# Fitting an antibody to a PqqD family protein

The target is a PqqD family protein from an Ignavibacteria bacterium, possibly just one domain of it. Its site is mostly helical, with a hydrophobic patch beside a run of acidic residues. The binder is an antibody Fv.

Target sequence: MKLQKNLALSESGFAFHSSTGDTFLLNDTGNFILHLIQSGNNEAEILNSVIEEFDVEKNIAEKDLIDFISRIKNFNLIEAE

Starting Fv: VH: EVQLVESGGGLVQPGGSLRLSCAASGFTFLLHKMSWVRQAPGKGPEWVANIKAMTGTTHYVDSVKGRFTISRDNAKNSLYLQMNSLRAEDTAVYYCARNEHPSNYFAYWGQGTLVTVSS VL: DIQMTQSPSSLSASVGDRVTVTCRASEFISDYLNWYQQKPGKAPKVLIYAADKLQSGVPSRFSGSGSGTDFTLTISSLQPEDFATYYCQQYYSYPWTFGQGTKLEIK

Predicted structure:
């Protein structure tokens, strides 16, 4: 999956959609995941990185990742497949 | 290209302090766990400390706990090692190294900065 | 702490030889072992990660094997640029530790 090309990410957890003018404030986990997506990681790679970085149990990390991807699709931050 | 450039090494007396810096470029710094690895003259490498990418969780080799503090500034793409209460056995070349995921190997190293602790 | 013991400590070999270096962990480390090459005045360079996986850009004459406590780095046909010191490193538990090295010299 890929981020929308007109989405800008900051290191501090701020995202800006240049075509709509929308802005998004991300917690540390969301910021980490969006940067992983921007760097070309697949969902399995993202899951493993989140587990290691945040010391979360695998099932919890899977649920959180699914919920997060659903939210960023709802905000049109992901390119159509 | 990935670059790691260490600075801050030098000659210091026992009990003194130094602060090492590592300037990172060519990659998304906030995604990578970072380590300091040192190598004393004629010896093998010794992992000293690491720090997680976002959470900032740290780990240290026992010989430096309470004396060394690893830190990072993701906005400045920089890694630091504050070294206090220095001892002769801390004499080494100190390398900044990027941890690769998931196998925590070091594919990218700086050129190192020399720390010499002697009277 | 997990101690990593390499053998031999030094080794003389000729170009074209097959060379084997071993690394033994004091405790079970699964396949959580990396191999590095180091030449004088340079930082270590990773060759093998996760016991048997070849790093990108490393020649296929290098291979790793082993699991548990006993690990082997093999160079199938030694080249002039392979004369260096070799280190293993475990990442199973903190503190992460390196072996003391195997120096490979020209015979």
């Amino acid at each position: 999956m890929k981020l929308q090309k007109n989405l800008a990410l900051s290191e501090s957890g701020f995202a800006f959609h240049s075509s709509t003018g929308d802005t998004f404030l991300l917690n540390d986990t969301g910021n980490f995941i969006l940067h992983l997506i921007q760097s070309g990681n697949n969902e399995a790679e993202i899951l493993n990185s989140v587990i290691e970085e945040f010391d979360v149990e695998k099932n919890i990390a899977e649920k959180d990742l699914i919920d997060f991807i659903s939210r960023i699709k709802n905000f049109n931050l992901i390119e159509a497949e | 290209e990935v670059q790691l450039v260490e600075s801050g090494g030098g000659l210091v007396q026992p009990g003194g302090s130094l602060r090492l810096s590592c300037a990172a470029s060519g990659f998304t710094f906030l995604l990578h766990k970072m380590s300091w690895v040192r190598q004393a003259p004629g010896k093998g490498p010794e992992w000293v400390a690491n720090i997680k990418a976002m959470t900032g969780t740290t780990h240290y080799v026992d010989s430096v706990k309470g004396r060394f503090t690893i830190s990072r500034d993701n906005a400045k793409n920089s890694l630091y090692l504050q070294m206090n209460s220095l001892r002769a056995e801390d004499t080494a070349v100190y390398y900044c190294a990027r941890n690769e995921h998931p196998s925590n190997y070091f594919a990218y190293w700086g050129q190192g900065t020399l720390v010499t602790v002697s009277s | 702490d997990i101690q990593m013991t390499q053998s031999p400590s030094s080794l003389s070999a000729s170009v074209g030889d097959r060379v084997t270096v071993t690394c033994r962990a004091s405790e079970f480390i699964s396949d959580y072992l990396n191999w590095y090459q180091q030449k004088p005045g340079k930082a270590p360079k990773v060759l093998i990660y996760a016991a048997d996986k070849l790093q990108s850009g490393v020649p296929s004459r290098f291979s790793g094997s082993g699991s548990g406590t006993d690990f082997t780095l093999t160079i199938s046909s030694l080249q002039p640029e392979d004369f260096a010191t070799y280190y293993c490193q475990q990442y199973y538990s903190y503190p992460w530790t390196f072996g003391q090295g195997t120096k490979l010299e020209i015979k």

All structures and rankings here are computed predictions, and none has been checked by experiment. Numbering is sequential along each chain.

At the start, heavy-chain L30 and L31 in CDR-H1 meet the surface formed by target E11, F32, H35 and L36. CDR-H2 lies along target E52 to D55, and CDR-H3 touches target N48 and E52. Each design is built from the best so far, called the reference, and compared with it.

## The CDR-H2 loop and the acidic stretch

Problem: What happens with heavy-chain A53Y?

Solution: The design ranks far worse than the reference. Heavy-chain A53 hydrogen-bonds to target E53 through its backbone, whereas the tyrosine version cannot be placed reliably. A ring may crowd this close approach, though there is no dependable structure to confirm it.

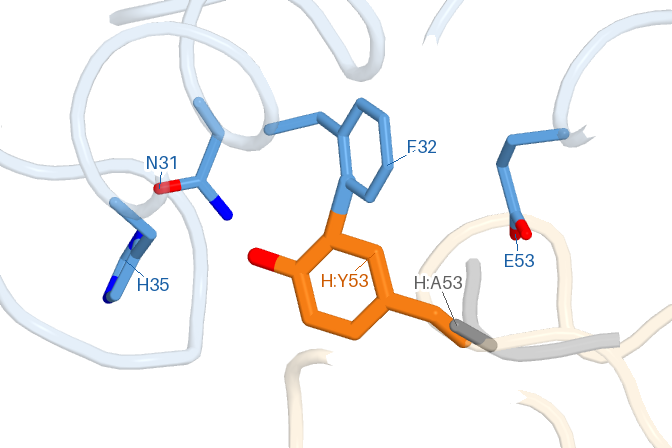
Heavy-chain A53Y, with the old side chain in gray, the new one in orange and target N31, F32, H35 and E53 in blue. Dashes in these pictures mark polar contacts in a single prediction; the discussion ignores those that don't recur across predictions.

Problem: How does heavy-chain K52H fare?

Solution: It underperforms in silico. The lysine forms a salt bridge with target D55 and hydrogen-bonds to the backbone of target E52 and E53. Histidine keeps only the E53 contacts, and heavy-chain T55 loses a hydrogen bond to that residue. Histidine is probably too short, and too seldom charged, to replace lysine.

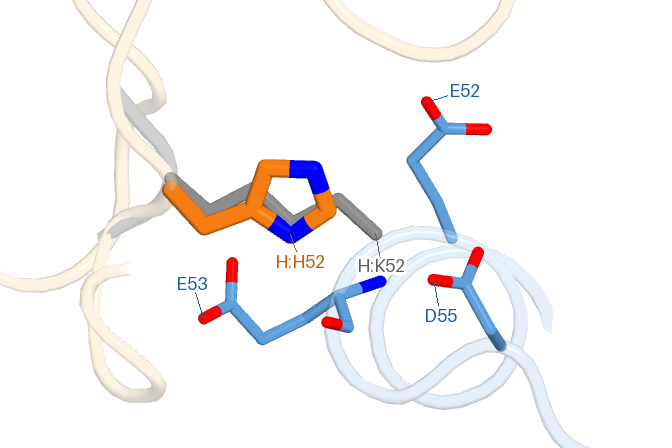
Heavy-chain K52H beside target E52, E53 and D55.

## Across the heavy-chain loops

Problem: What does heavy-chain P102V do in CDR-H3?

Solution: The ranking is essentially unchanged, so the swap is not kept. Neither proline nor valine holds a lasting contact with the target, although neighbouring heavy-chain H101 stops touching target N48.

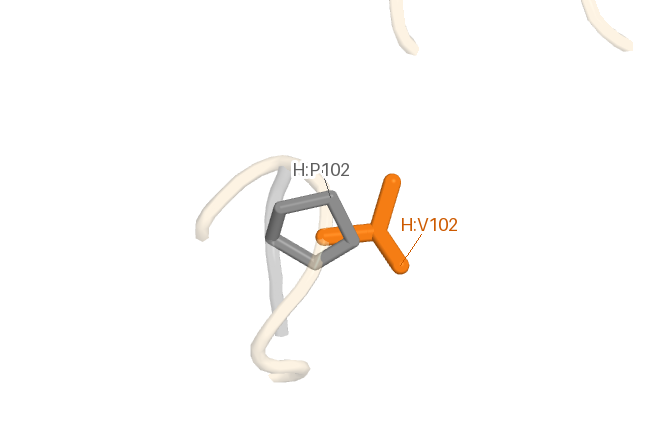
Heavy-chain P102V, with no target residue near enough to draw.

Problem: Where does heavy-chain L31V, in CDR-H1, land?

Solution: It comes out about level, and the reference stays. Like leucine, valine rests against target F32, H35 and L36. Heavy-chain T28 gains contact with target H35 and a hydrogen bond to target S39, while heavy-chain H101 loses its packing against target N48 and E52. These shifts may offset each other.

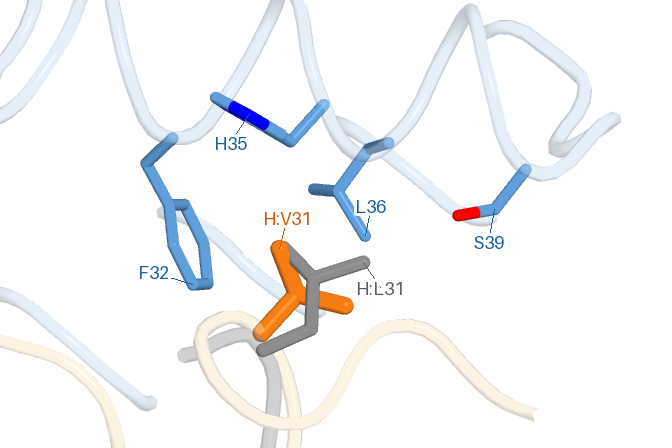
Heavy-chain L31V with target F32, H35, L36 and S39.

Problem: Back in CDR-H2, what comes of heavy-chain A53W?

Solution: This design underperforms badly in silico. Where alanine offers a backbone hydrogen bond to target E53, tryptophan yields no trustworthy binding geometry. Together with the tyrosine result, this suggests there is little room for bulk here.

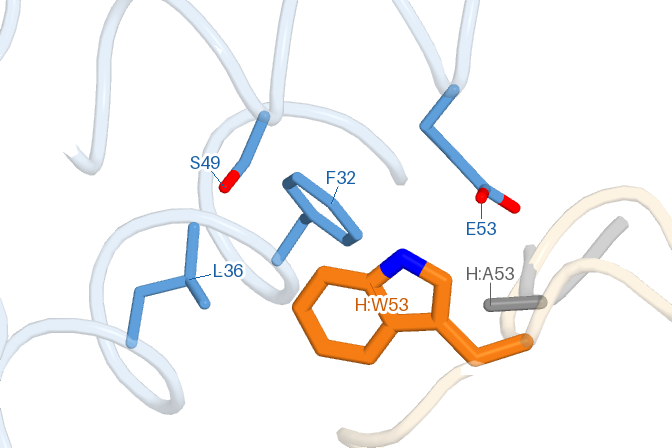
Heavy-chain A53W with target F32, L36, S49 and E53.

## The CDR-H1 loop and target H35

Problem: How does the design respond to heavy-chain L30A?

Solution: It ranks worse. Leucine lies against target E11 and H35, and with alanine the modelled complex becomes uncertain. A lone methyl group plausibly covers too little of this surface.

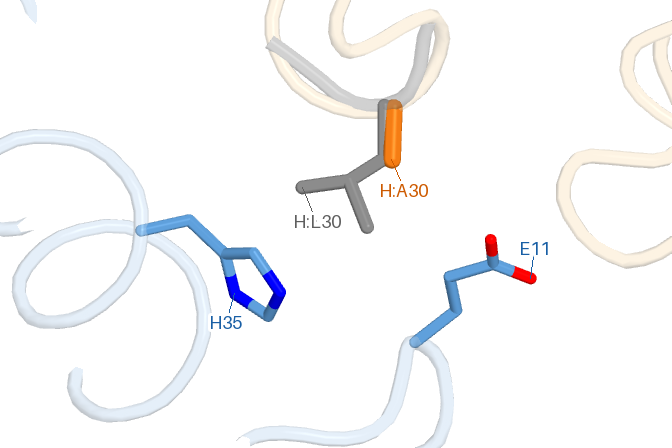
Heavy-chain L30A, overlaid on the reference's pose, with target E11 and H35.

Problem: And how does it respond to heavy-chain L30F?

Solution: It ranks better and becomes the reference. Phenylalanine touches the same target residues, E11 and H35. Elsewhere, heavy-chain K33 gains packing against target E52, heavy-chain M54 loses it against target N31 and E53, and heavy-chain H101 leaves target N48. These contacts do not clearly explain the gain, but a broad, flat ring may fit the target histidine better than leucine or alanine does.

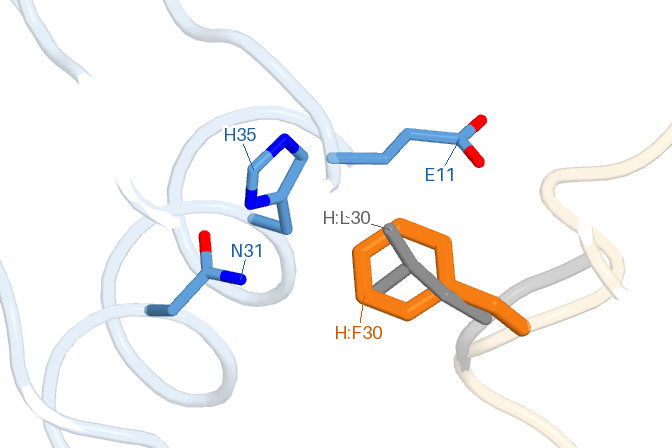
Heavy-chain L30F with target E11, N31 and H35.

## Around target E52 and E53

Problem: With F30 in the heavy chain, what does heavy-chain H101Q change?

Solution: The design roughly ties with the reference and is set aside. Both histidine and glutamine lean on target E52, so that contact does not appear to need a ring.

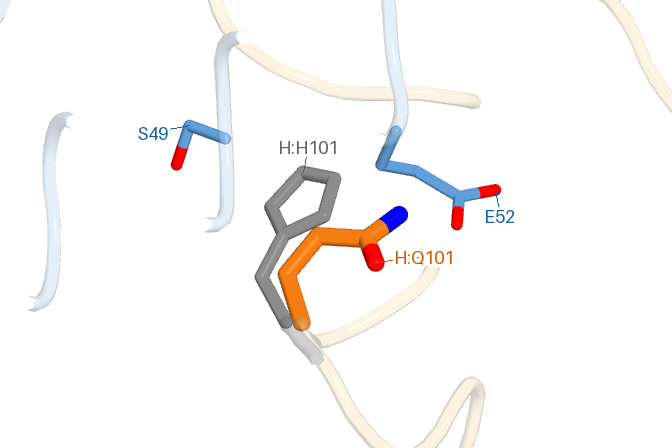
Heavy-chain H101Q near target S49 and E52.

Problem: What is the effect of heavy-chain K52N?

Solution: The swap underperforms in silico. Asparagine still touches target E53 and bonds to its backbone, but lysine's salt bridge to target D55 and bond to the target E52 backbone disappear. Heavy-chain N104 gains a hydrogen bond to target E52 as heavy-chain H101 loses its packing there. As with histidine, lost reach and charge are the likely cause.

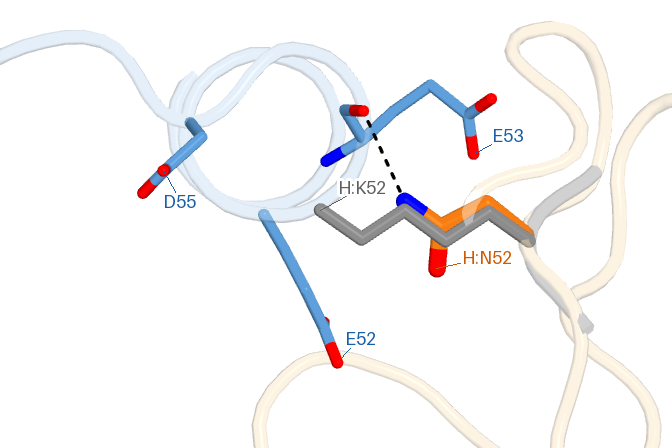
Heavy-chain K52N beside target E52, E53 and D55.

Problem: How does heavy-chain A53G compare?

Solution: It outperforms the reference in silico and is carried forward. Glycine keeps alanine's backbone hydrogen bond to target E53, while adjacent heavy-chain M54 gains packing against target N31, E53 and F54. Removing the side chain may let the loop settle closer, which would also fit the poor showing of tyrosine and tryptophan.

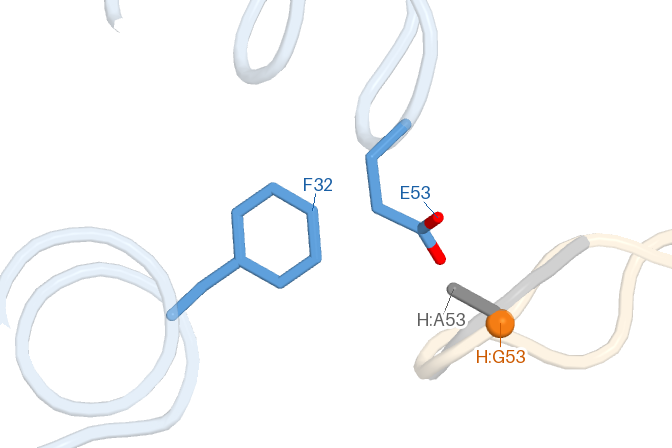
Heavy-chain A53G with target F32 and E53.

## The hydrophobic patch and its polar neighbours

Problem: What happens when heavy-chain F30L/K52G/N104P alters all three loops?

Solution: The combination ranks far worse. Leucine keeps phenylalanine's contact with target E11 but loses H35. Glycine only grazes target E53, without lysine's salt bridge or hydrogen bond, and proline merely brushes target E52, to which asparagine was bonded.

Heavy-chain T55 also loses its bond to the target E53 backbone. New contacts from heavy-chain K33 to target E52 and E53, and from heavy-chain H101 to target S49, evidently do not compensate. Losing lysine probably contributes, but no swap can be singled out.

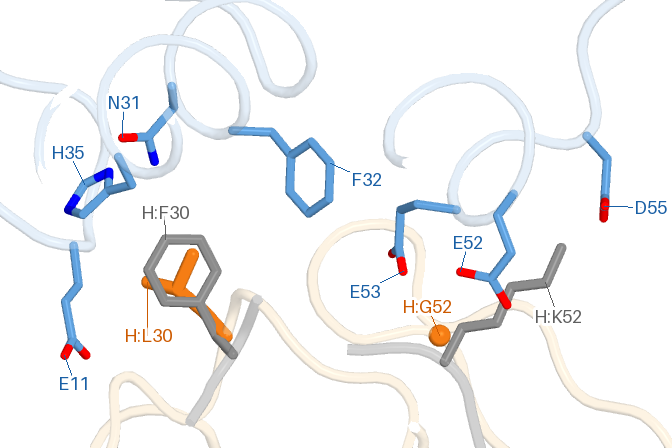
Heavy-chain F30L/K52G with target residues including E11, H35, E52, E53 and D55.

Problem: Where does heavy-chain L31F rank?

Solution: Far worse than the reference. Phenylalanine retains leucine's contacts with target F32 and H35 but gives up L36. Leucine and valine both reach L36, so a branched aliphatic side chain may nestle where a rigid ring cannot.

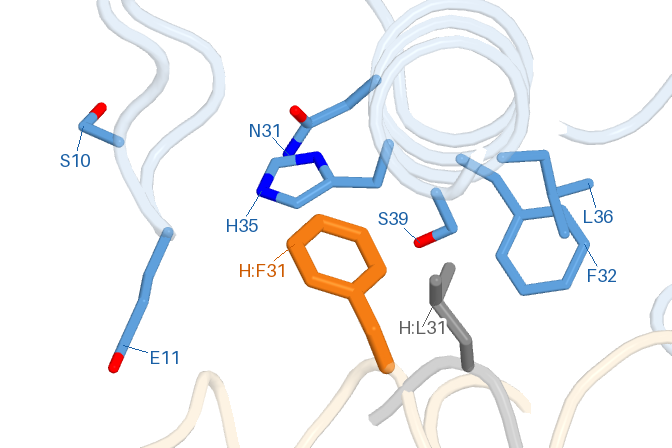
Heavy-chain L31F with target residues including F32, H35, L36 and S39.

Problem: What results from heavy-chain T28L/F30Y/H101Q?

Solution: In silico, it underperforms by a wide margin. In the reference, heavy-chain T28 skims target E11 and S39, heavy-chain F30 rests on target E11 and H35, and heavy-chain H101 hydrogen-bonds to target S49. The new design has no reliable placement, so contacts cannot identify the cause. H101Q alone was neutral on an earlier reference, which tentatively points toward the CDR-H1 swaps.

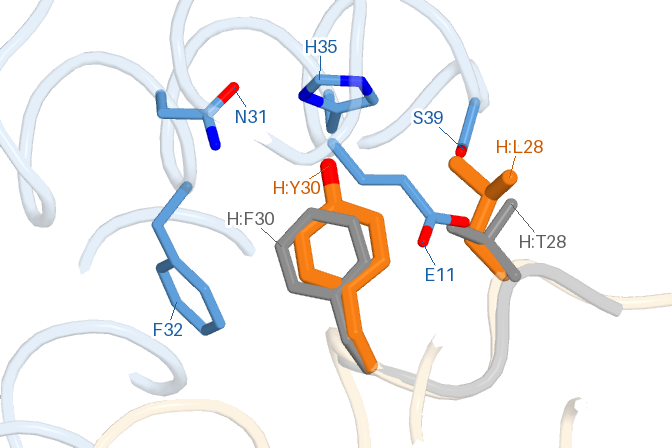
Heavy-chain T28L/F30Y with target E11, N31, F32, H35 and S39.

## The CDR-H3 loop

Problem: How does heavy-chain H101R/P102V/S103T fare?

Solution: The design outperforms the reference in silico and replaces it. Arginine keeps histidine's hydrogen bond to target S49, adds one to target N41 and lies against target L36, as suits a long side chain with a polar tip. Valine touches target N48, as proline does in the outgoing reference, and adds a backbone hydrogen bond to target E52, perhaps using the NH that proline lacks.

Neither serine nor threonine at heavy-chain 103 steadily engages the target, while heavy-chain F30 gains contact with target F32. The credit belongs to the set, especially as P102V alone made little difference earlier.

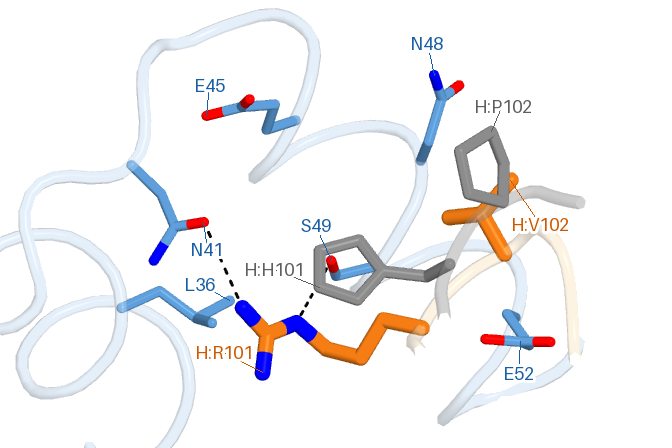
Heavy-chain H101R/P102V with target L36, N41, E45, N48, S49 and E52.

## The side chains of CDR-H2

Problem: What does heavy-chain M54D do to this reference?

Solution: It ranks worse. Methionine spreads across target D28, N31, F32, E53 and F54. Aspartate keeps the backbone bond to target E53 but touches only F32 and E53. It probably suffers both from covering less surface and from bringing negative charge near target acids.

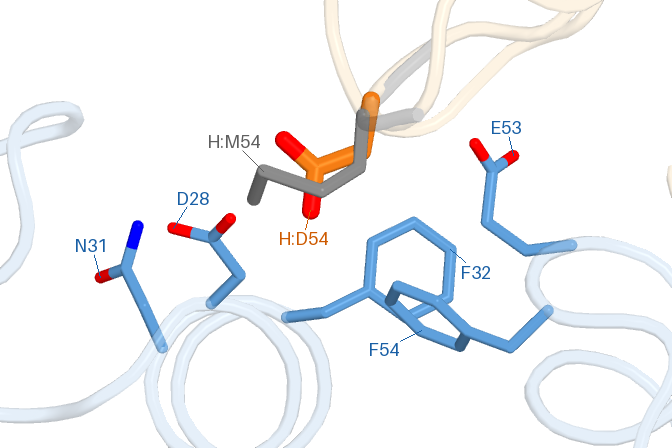
Heavy-chain M54D with target D28, N31, F32, E53 and F54.

Problem: How does heavy-chain K52H behave in this changed setting?

Solution: Here it underperforms heavily in silico. Histidine again keeps contact with target E53 while losing the D55 salt bridge and the bond to the E52 backbone. Heavy-chain T55 loses its bond to the target E53 backbone, though heavy-chain K33 gains packing against target E52. The gains elsewhere apparently do not make lysine dispensable.

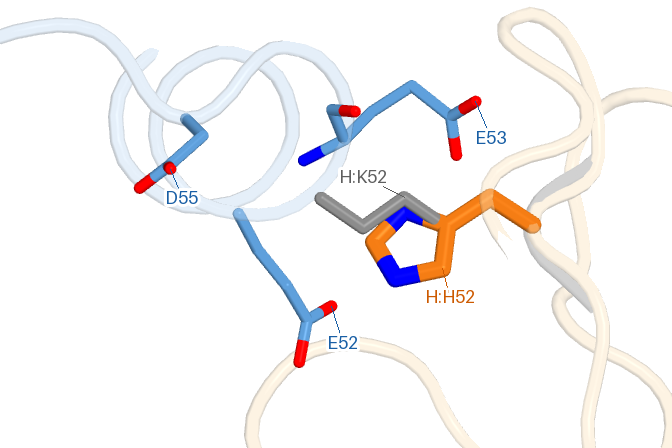
Heavy-chain K52H near target E52, E53 and D55.

## The interface as a whole

The best design carries heavy-chain L30F/A53G/H101R/P102V/S103T. It ranks far better than the start, and its interface is predicted with confidence.

Its sequence: VH: EVQLVESGGGLVQPGGSLRLSCAASGFTFFLHKMSWVRQAPGKGPEWVANIKGMTGTTHYVDSVKGRFTISRDNAKNSLYLQMNSLRAEDTAVYYCARNERVTNYFAYWGQGTLVTVSS VL: DIQMTQSPSSLSASVGDRVTVTCRASEFISDYLNWYQQKPGKAPKVLIYAADKLQSGVPSRFSGSGSGTDFTLTISSLQPEDFATYYCQQYYSYPWTFGQGTKLEIK

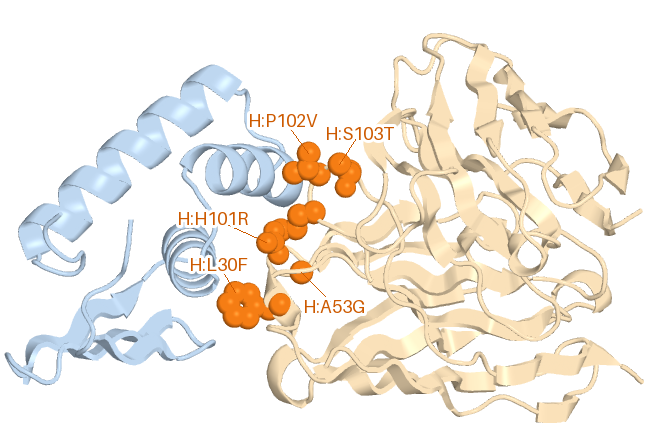
The whole final complex, with the target in pale blue, the binder in pale orange and side chains that differ from the start as orange spheres.

Heavy-chain residues carry the modelled interface, and no light-chain swap is tested. Around target F32, H35 and L36, the predictions favor phenylalanine at heavy-chain 30 and a branched aliphatic residue at 31, with a long, flexible methionine at 54 covering the adjoining surface.

Along the acidic stretch, they favor lysine at heavy-chain 52 to reach target D55, followed by glycine at 53. Heavy-chain K33 pairs with target E52 and heavy-chain T55 hydrogen-bonds to target E53, though neither is varied. In CDR-H3, they favor heavy-chain R101, V102 and T103 as a group, with arginine reaching target L36, N41 and S49, and the valine backbone joining heavy-chain N104 in bonding to target E52.

On the heavy chain, the predictions disfavor alanine at 30, phenylalanine at 31, shorter replacements for lysine at 52, large aromatics at 53 and aspartate at 54.